The starting design was a 63-residue minibinder whose two helices lay against a CtsR family transcriptional regulator from a Clostridiales bacterium. Every structure and outcome here was computed rather than measured, so effects on binding are best taken as a model's plausible guesses.

The target's sequence: MGITDRIAEILERMLEEEGGMLVIRRNDFAAKVGCVPSQINYVISSRFTPERGYLVESRRGGSGYVRIIRRKICADEYLMHFFCAIGDEIDARSASAYIDNLDGAGFISRRERKLMLIAISAAADDESRANLMRRLVLAVMKENK

The starting binder's sequence: MSEEERIIRRVKRLYRRIRRIFRRLYRRARHSPHGIRDQIRLSRIEKRRYRELARILRRLLDQ

The two are predicted to dock like this:
Amino acid sequence: MGITDRIAEILERMLEEEGGMLVIRRNDFAAKVGCVPSQINYVISSRFTPERGYLVESRRGGSGYVRIIRRKICADEYLMHFFCAIGDEIDARSASAYIDNLDGAGFISRRERKLMLIAISAAADDESRANLMRRLVLAVMKENK
Amino acid sequence: MSEEERIIRRVKRLYRRIRRIFRRLYRRARHSPHGIRDQIRLSRIEKRRYRELARILRRLLDQ
Repeated sequence: MGITDRIAEILERMLEEEGGMLVIRRNDFAAKVGCVPSQINYVISSRFTPERGYLVESRRGGSGYVRIIRRKICADEYLMHFFCAIGDEIDARSASAYIDNLDGAGFISRRERKLMLIAISAAADDESRANLMRRLVLAVMKENK
Repeated sequence: MSEEERIIRRVKRLYRRIRRIFRRLYRRARHSPHGIRDQIRLSRIEKRRYRELARILRRLLDQ
């Protein structure tokens, strides 16, 4: 495990412990972790992005700080990401992973997850599975939950 | 190419453009004096855009 992975894991843990909002002083955090501030900047910019569910405020200087807030991704945002990420074809393993992510994010019920997994397993090929996935996701995911 | 396929392609193009614009705006807001407040405001606008696109897709597949 490299130093950047360890920094990311520590920040994720601290963010969770703080209830989704974390403020750090770069120099203090670097000293505690045993890294340099530039490594913290790299991890923040590469791993704590809006696409991954984070908002970041950053202040320059040696006494500067970083504030990280976890933001909740809404169903419509996830739906658009899904529609643009899935191509004309999807294999069963990838489709199952998407369905599990929907369940884990709270966008579908456990019963809906089971039914969707059964439906995609019955698809004749990867193209049919992609078409079925699009219809299932649109039917199940609620507007304005 | 069907009307349905044409609409889906247009919605995908609009989504990609919206995502690209907001990604740049978030990067700029990161260092602003009210960075978190500005990013929350941007997030609300971005979510509204996605809601509009999602409604188009839902209406299309209800036919």

The binder spanned two surfaces. Its Tyr15, Tyr50, Leu53 and Leu57 gathered around Met80 on a target helix. Near the turn between its own helices, Arg30, Ile36 and Gln39 met the target's strands, with Arg30 forming a backbone hydrogen bond to target Ser58. This design was the first incumbent, the running best on which each trial was built.

The first trial put methionine in place of Arg16, which grazed target Cys84, and serine in place of Arg30, which rested on target Val56. In silico the variant matched the incumbent, which stayed. Met16 found no lasting partner, while Ser30 kept the bond to target Ser58, presumably because a backbone bond does not need a long side chain.

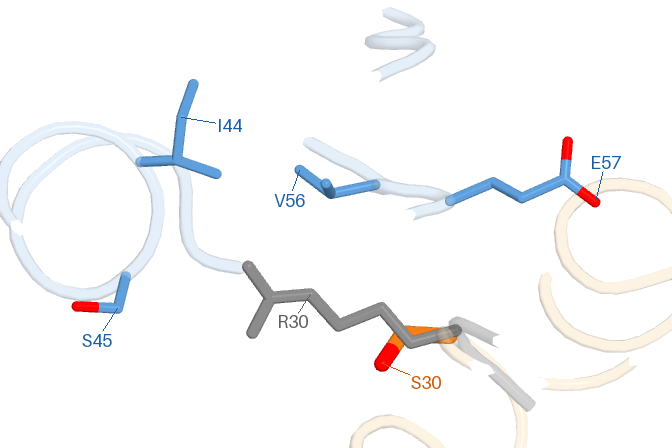
Serine (orange) in place of Arg30 (gray), with target Ile44, Ser45, Val56 and Glu57 in blue. These views use one predicted model apiece and draw its polar contacts as dashes; the description keeps to bonds found in a majority of the models.

The second trial placed valine in place of Pro33 and tyrosine in place of His34, loop residues that both brushed target Glu57. The pair underperformed badly, and no reliable binding arrangement was predicted. Proline restricts the backbone, so its removal may have loosened the turn, although the tyrosine could equally have been responsible.

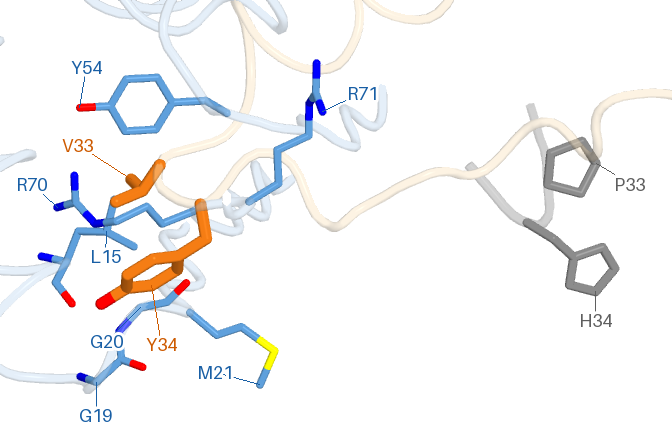
Valine in place of Pro33 and tyrosine in place of His34, overlaid on the incumbent's pose, with target residues including Met21, Tyr54 and Arg70.

Next came glutamate in place of Ile40, which skimmed target Leu55, and alanine in place of Leu61, which lay against target Arg135 and Leu138. This design outperformed the incumbent and replaced it. Glu40 remained peripheral and Ala61 kept only target Leu138, but the binder's first helix gained contacts: Lys12 with target Phe83, a hydrogen bond from Tyr15 to target His81, and a salt bridge from Arg19 to target Glu51. The two mutations may have let the binder settle differently.

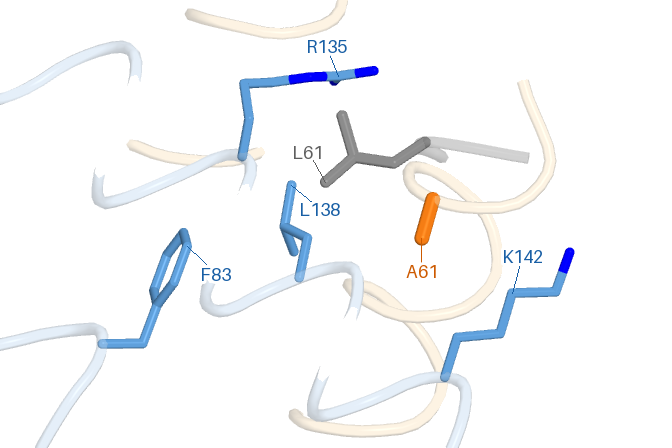
Alanine in place of Leu61, near target Phe83, Arg135, Leu138 and Lys142.

The fourth trial tested aspartate in place of Glu46, which sat near the similarly charged target Glu77, and leucine in place of Asp62, which formed a salt bridge with target Lys142. The result underperformed. Asp46 still faced a negative charge, and Leu62 merely leaned on the lysine, so the variant probably surrendered an attraction without relieving a repulsion.

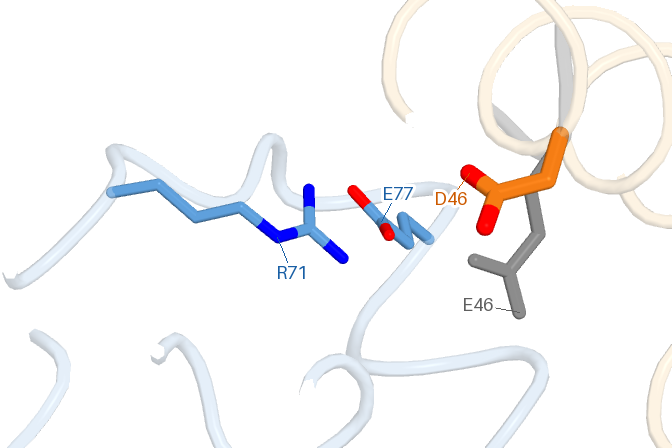
Aspartate in place of Glu46, with target Arg71 and Glu77.

In the fifth, methionine went in place of Ile36, which nestled among target Leu55, Val56, Glu57 and Ile69, and alanine in place of Glu46, the neighbor of target Glu77. The variant underperformed by a wide margin. The model could not place it with confidence, leaving no contacts to interpret. Perhaps flexible methionine fitted the strands less well than branched isoleucine.

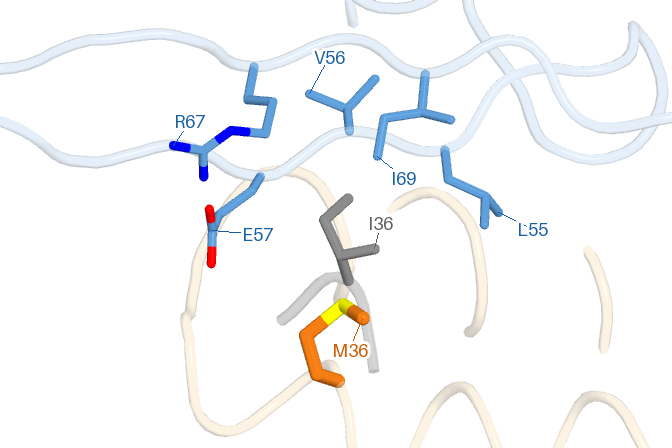
Methionine in place of Ile36, overlaid on the incumbent's pose, with target Leu55, Val56, Glu57, Arg67 and Ile69.

The sixth trial combined aspartate in place of Glu4, a salt-bridge partner of target Arg135, with arginine in place of Glu46, beside target Glu77. It underperformed in silico. Arg46 did pair with that glutamate and also reached target Pro50, but Asp4 lost its partner, and several contacts elsewhere vanished, including the bridge from binder Arg19 to target Glu51. A good local charge match apparently came at a cost to the wider interface.

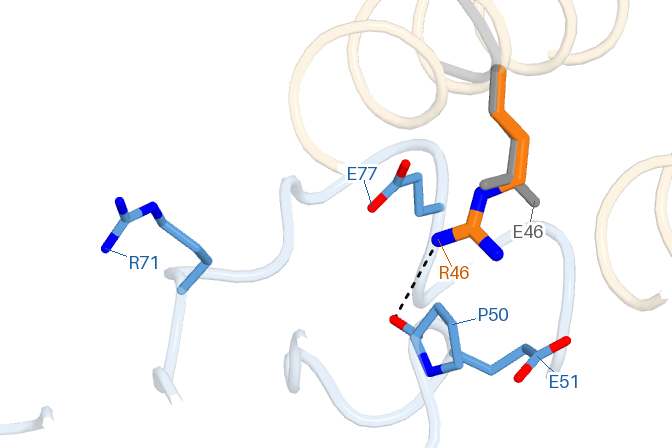
Arginine in place of Glu46, among target Pro50, Glu51, Arg71 and Glu77.

Then came alanine in place of Arg19, which bridged to target Glu51, and histidine in place of Arg51, which only grazed target Asp76. The outcome was a tie, and the incumbent stood. Ala19 lost the bridge, whereas His51 pressed against target Asp76 and hydrogen-bonded to it. Loss and gain may have cancelled, or neither mattered much.

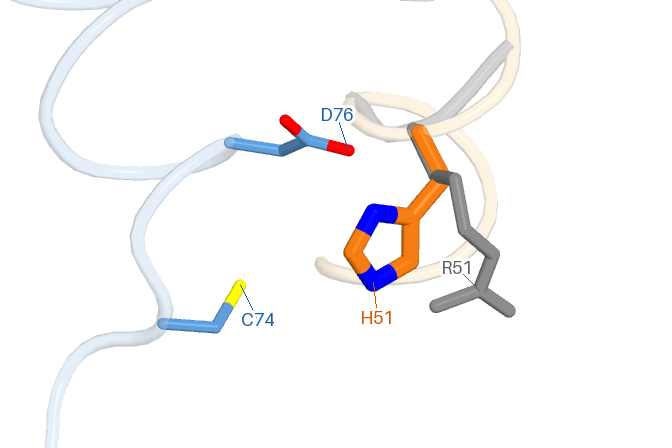
Histidine in place of Arg51, beside target Cys74 and Asp76.

The eighth trial introduced phenylalanine in place of Tyr26, which rested on target Pro50, and valine in place of Ile36, on the target's strands. Together they underperformed. Phe26 added a contact with target Leu55, while Val36 gained target Arg67 but let go of Leu55 and Val56. Valine is one carbon smaller than isoleucine and may have covered this patch less fully.

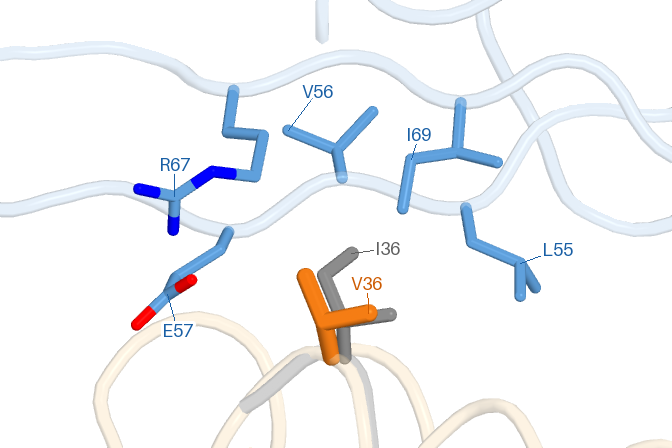
Valine in place of Ile36, with target Leu55, Val56, Glu57, Arg67 and Ile69.

The ninth used aspartate in place of Glu4, the partner of target Arg135, and arginine in place of Glu40, at the edge of target Leu55. It ran about level with the incumbent and was not kept. Asp4 again lost the bridge, and Arg40 made only glancing contacts. Neither original charge seemed essential, which cast suspicion on Arg46 in the sixth trial.

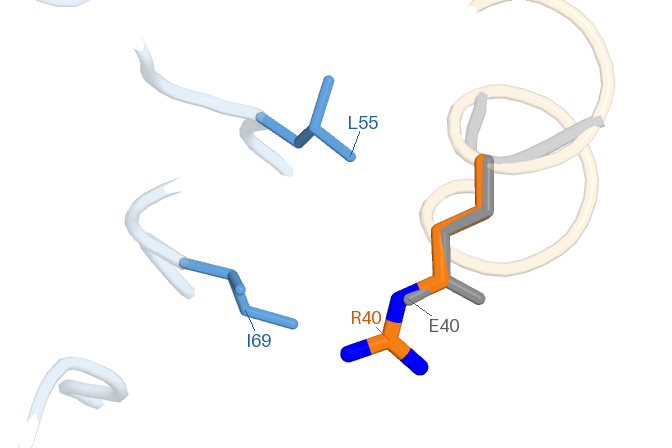
Arginine in place of Glu40, near target Leu55 and Ile69.

The tenth trial put lysine in place of His34, which brushed target Glu57, and glutamate in place of Ser43, which hydrogen-bonded to target Arg71. This design underperformed severely. Glu43 formed a salt bridge with the arginine, but Lys34 held nothing, and binder Gln39 and Lys47 lost their packing against target Leu55 and Cys74, respectively. The larger residue at position 43 may have displaced its neighbors, or the loop may have needed its histidine.

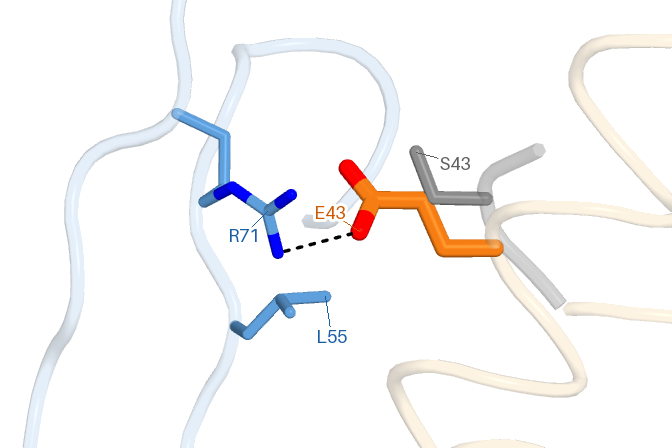
Glutamate in place of Ser43, with target Leu55 and Arg71.

The eleventh paired aspartate in place of Ser43, against target Arg71, with glutamate in place of Leu53, against target Met80. It greatly underperformed, yielding no trustworthy pose. Burying a charge beside methionine is costly and offered one plausible explanation, though an acid at position 43 was also suspect.

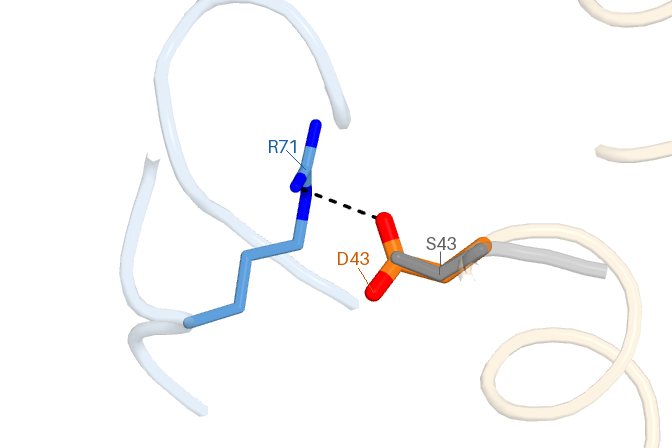
Aspartate in place of Ser43, beside target Arg71.

Next were histidine in place of Ile36, on the target's strands, and tryptophan in place of Asp62, the partner of target Lys142. The variant underperformed heavily in silico. His36 retained only target Ile69, and Trp62 made no stable contact. A flat, polar ring was probably a poor substitute for isoleucine, and the missing salt bridge may have added to the loss.

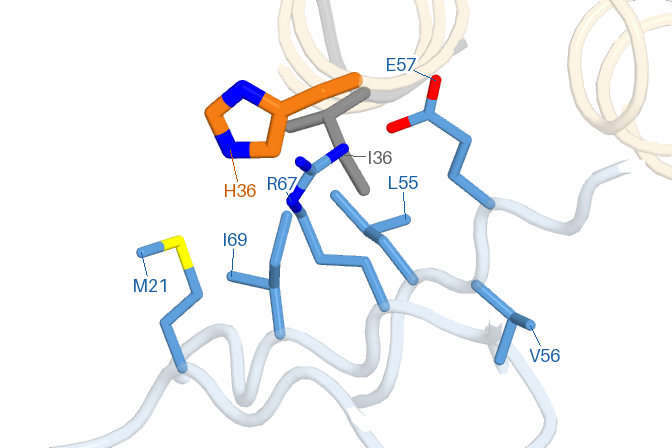
Histidine in place of Ile36, with target residues including Leu55, Glu57 and Ile69.

The thirteenth trial brought glutamine in place of Lys12, which touched target Phe83, Cys84 and the Ile86 backbone while lying near Arg134, and alanine in place of Ser43, hydrogen-bonded to target Arg71. The pair outperformed the incumbent and was carried forward. Gln12 made only light contact, Ala43 still rested on the arginine, and binder Lys47 no longer sat close to that positive charge. Less repulsion, together with alanine's preference for helices, may have outweighed the lost hydrogen bonds.

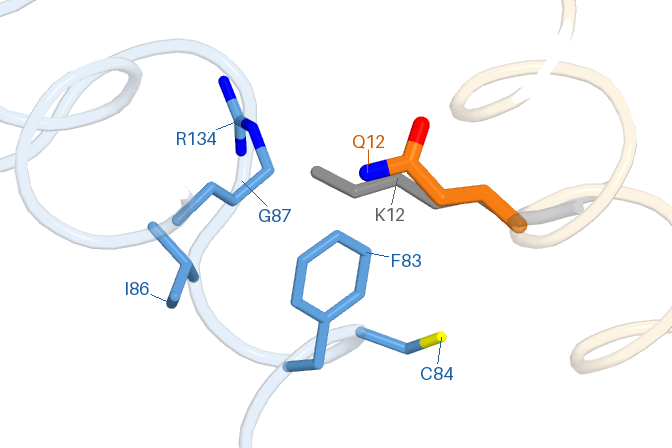
Glutamine in place of Lys12, near target Phe83, Cys84, Ile86 and Arg134.

The fourteenth tested tyrosine in place of His31, which hydrogen-bonded to the backbone of target Ser58, and glutamate in place of Lys47, which lay against target Cys74 and Glu77. Outperforming its parent, this became the new incumbent. Tyr31 gave up the hydrogen bond but spanned target Ser58 and Arg60, while Glu47 kept target Cys74. The larger ring probably extended the packing, and an acid may have suited the vicinity of target Arg71, but neither mutation was tested alone.

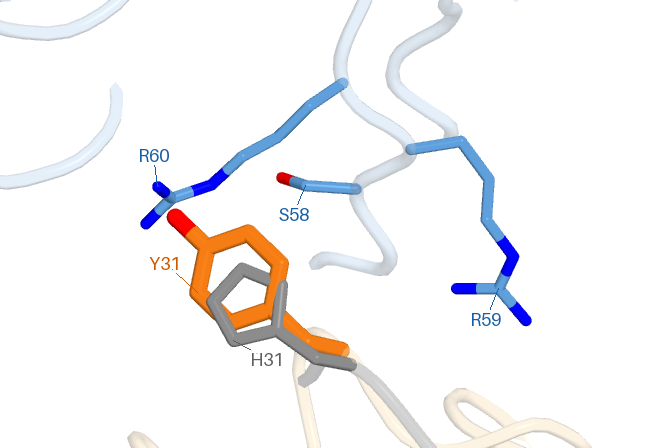
Tyrosine in place of His31, alongside target Ser58, Arg59 and Arg60.

In the fifteenth trial, leucine went in place of Ile8, which touched target Phe83, and aspartate in place of Glu40, by then settled against target Leu55. The design underperformed. Leu8 kept its contact, while Asp40 scarcely reached the leucine. Since glancing contact at position 40 had been tolerated before, the contacts explained little; aspartate's weaker tendency to form helices may have contributed.

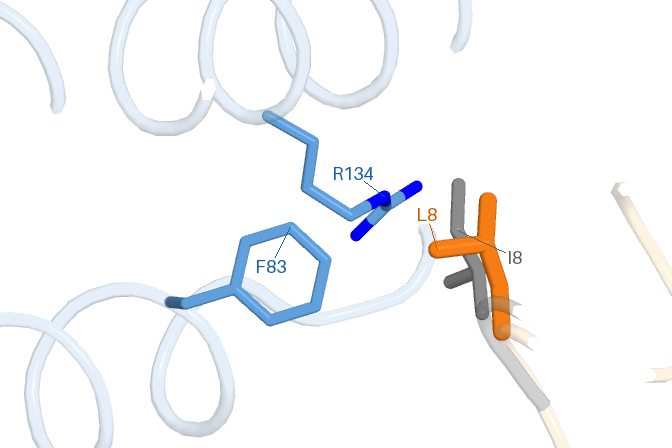
Leucine in place of Ile8, with target Phe83 and Arg134.

The sixteenth placed leucine in place of Glu4, which now only skimmed target Leu138, and glutamate in place of Asp62, paired with target Lys142. Predicted performance was essentially unchanged, so the incumbent remained. Leu4 lay against target Arg135, and Glu62 bridged to target Lys145 instead. One lysine apparently served about as well as the other.

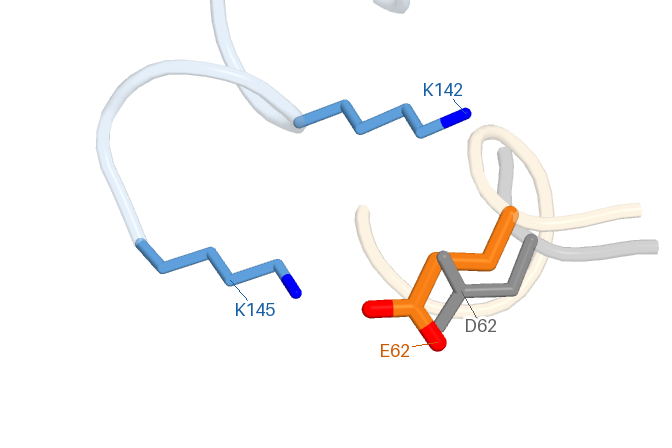
Glutamate in place of Asp62, near target Lys142 and Lys145.

The seventeenth trial joined phenylalanine in place of Tyr31, on target Ser58 and Arg60, with lysine in place of Ala54, on target Asp76 and Met80. It underperformed sharply. Phe31 preserved both contacts. Lys54 left the methionine and formed a salt bridge with target Asp76, while binder Arg58 lost its own bridge to that aspartate and its hydrogen bond to target Met141. The lysine seemed to have crowded out a well-placed neighbor, although a role for the missing hydroxyl could not be excluded.

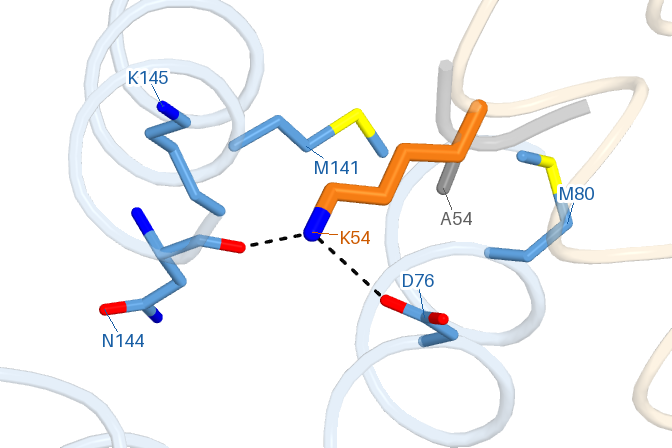
Lysine in place of Ala54, among target Asp76, Met80, Met141 and Asn144.

The eighteenth put arginine in place of Tyr26, on target Pro50, and phenylalanine in place of Glu47, on target Cys74. This variant underperformed by a large margin. Arg26 stayed on the proline, Phe47 shifted to target Arg71 and Glu77, and binder Gln39 and Ala43 lost packing contacts. The bulky ring may have disturbed the seating of the second helix, or the proline may have favored an aromatic partner.

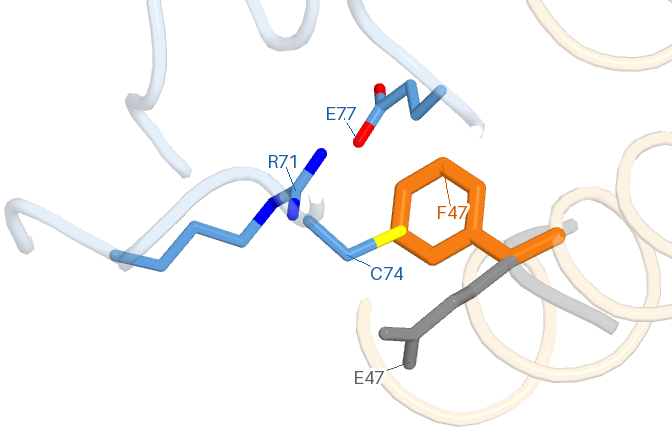
Phenylalanine in place of Glu47, with target Arg71, Cys74 and Glu77.

The best design overall was therefore that of the fourteenth trial, which far outperformed the start in silico and had a confidently predicted interface. It carried Gln12, Tyr31, Glu40, Ala43, Glu47 and Ala61.

Its sequence: MSEEERIIRRVQRLYRRIRRIFRRLYRRARYSPHGIRDQERLARIEERRYRELARILRRLADQ

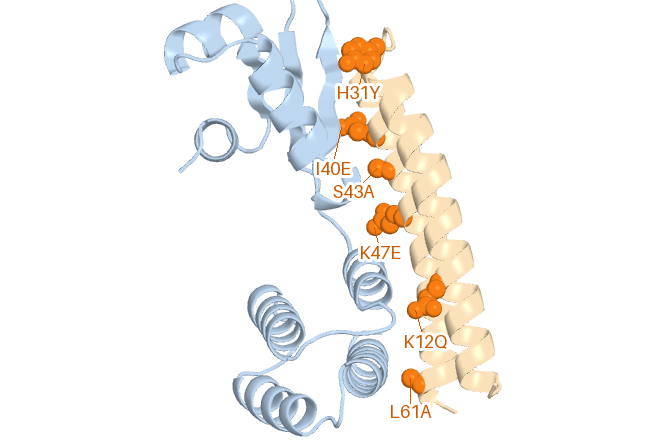
The final complex, with the target pale blue, the binder pale orange and the side chains that differ from the start as orange spheres.

So what did this target want? Mutations came in pairs, so lessons about single positions remained inferences. The predictions favored a hydrophobic face, made of binder Ile8, Tyr15, Tyr50, Leu53, Ala54 and Leu57, over target Met80 and Phe83. Beside it, they favored binder Arg58 paired with target Asp76, and an acid at position 62 near the target's lysines. Along the strands and target Pro50, they favored isoleucine at binder position 36, tyrosines at 26 and 31, an unchanged Pro33 and His34, and hydrogen bonds to the target's backbone from positions 30 and 39.

Elsewhere on the binder, the predictions leaned toward small residues at 43, 54 and 61, a neutral one at 12, and glutamate at 46 and 47, while positions 4 and 16 allowed more freedom. They disfavored replacing Ile36, putting an acid at 43, bringing charge against target Met80, and gaining a new salt bridge at the expense of the contacts around it.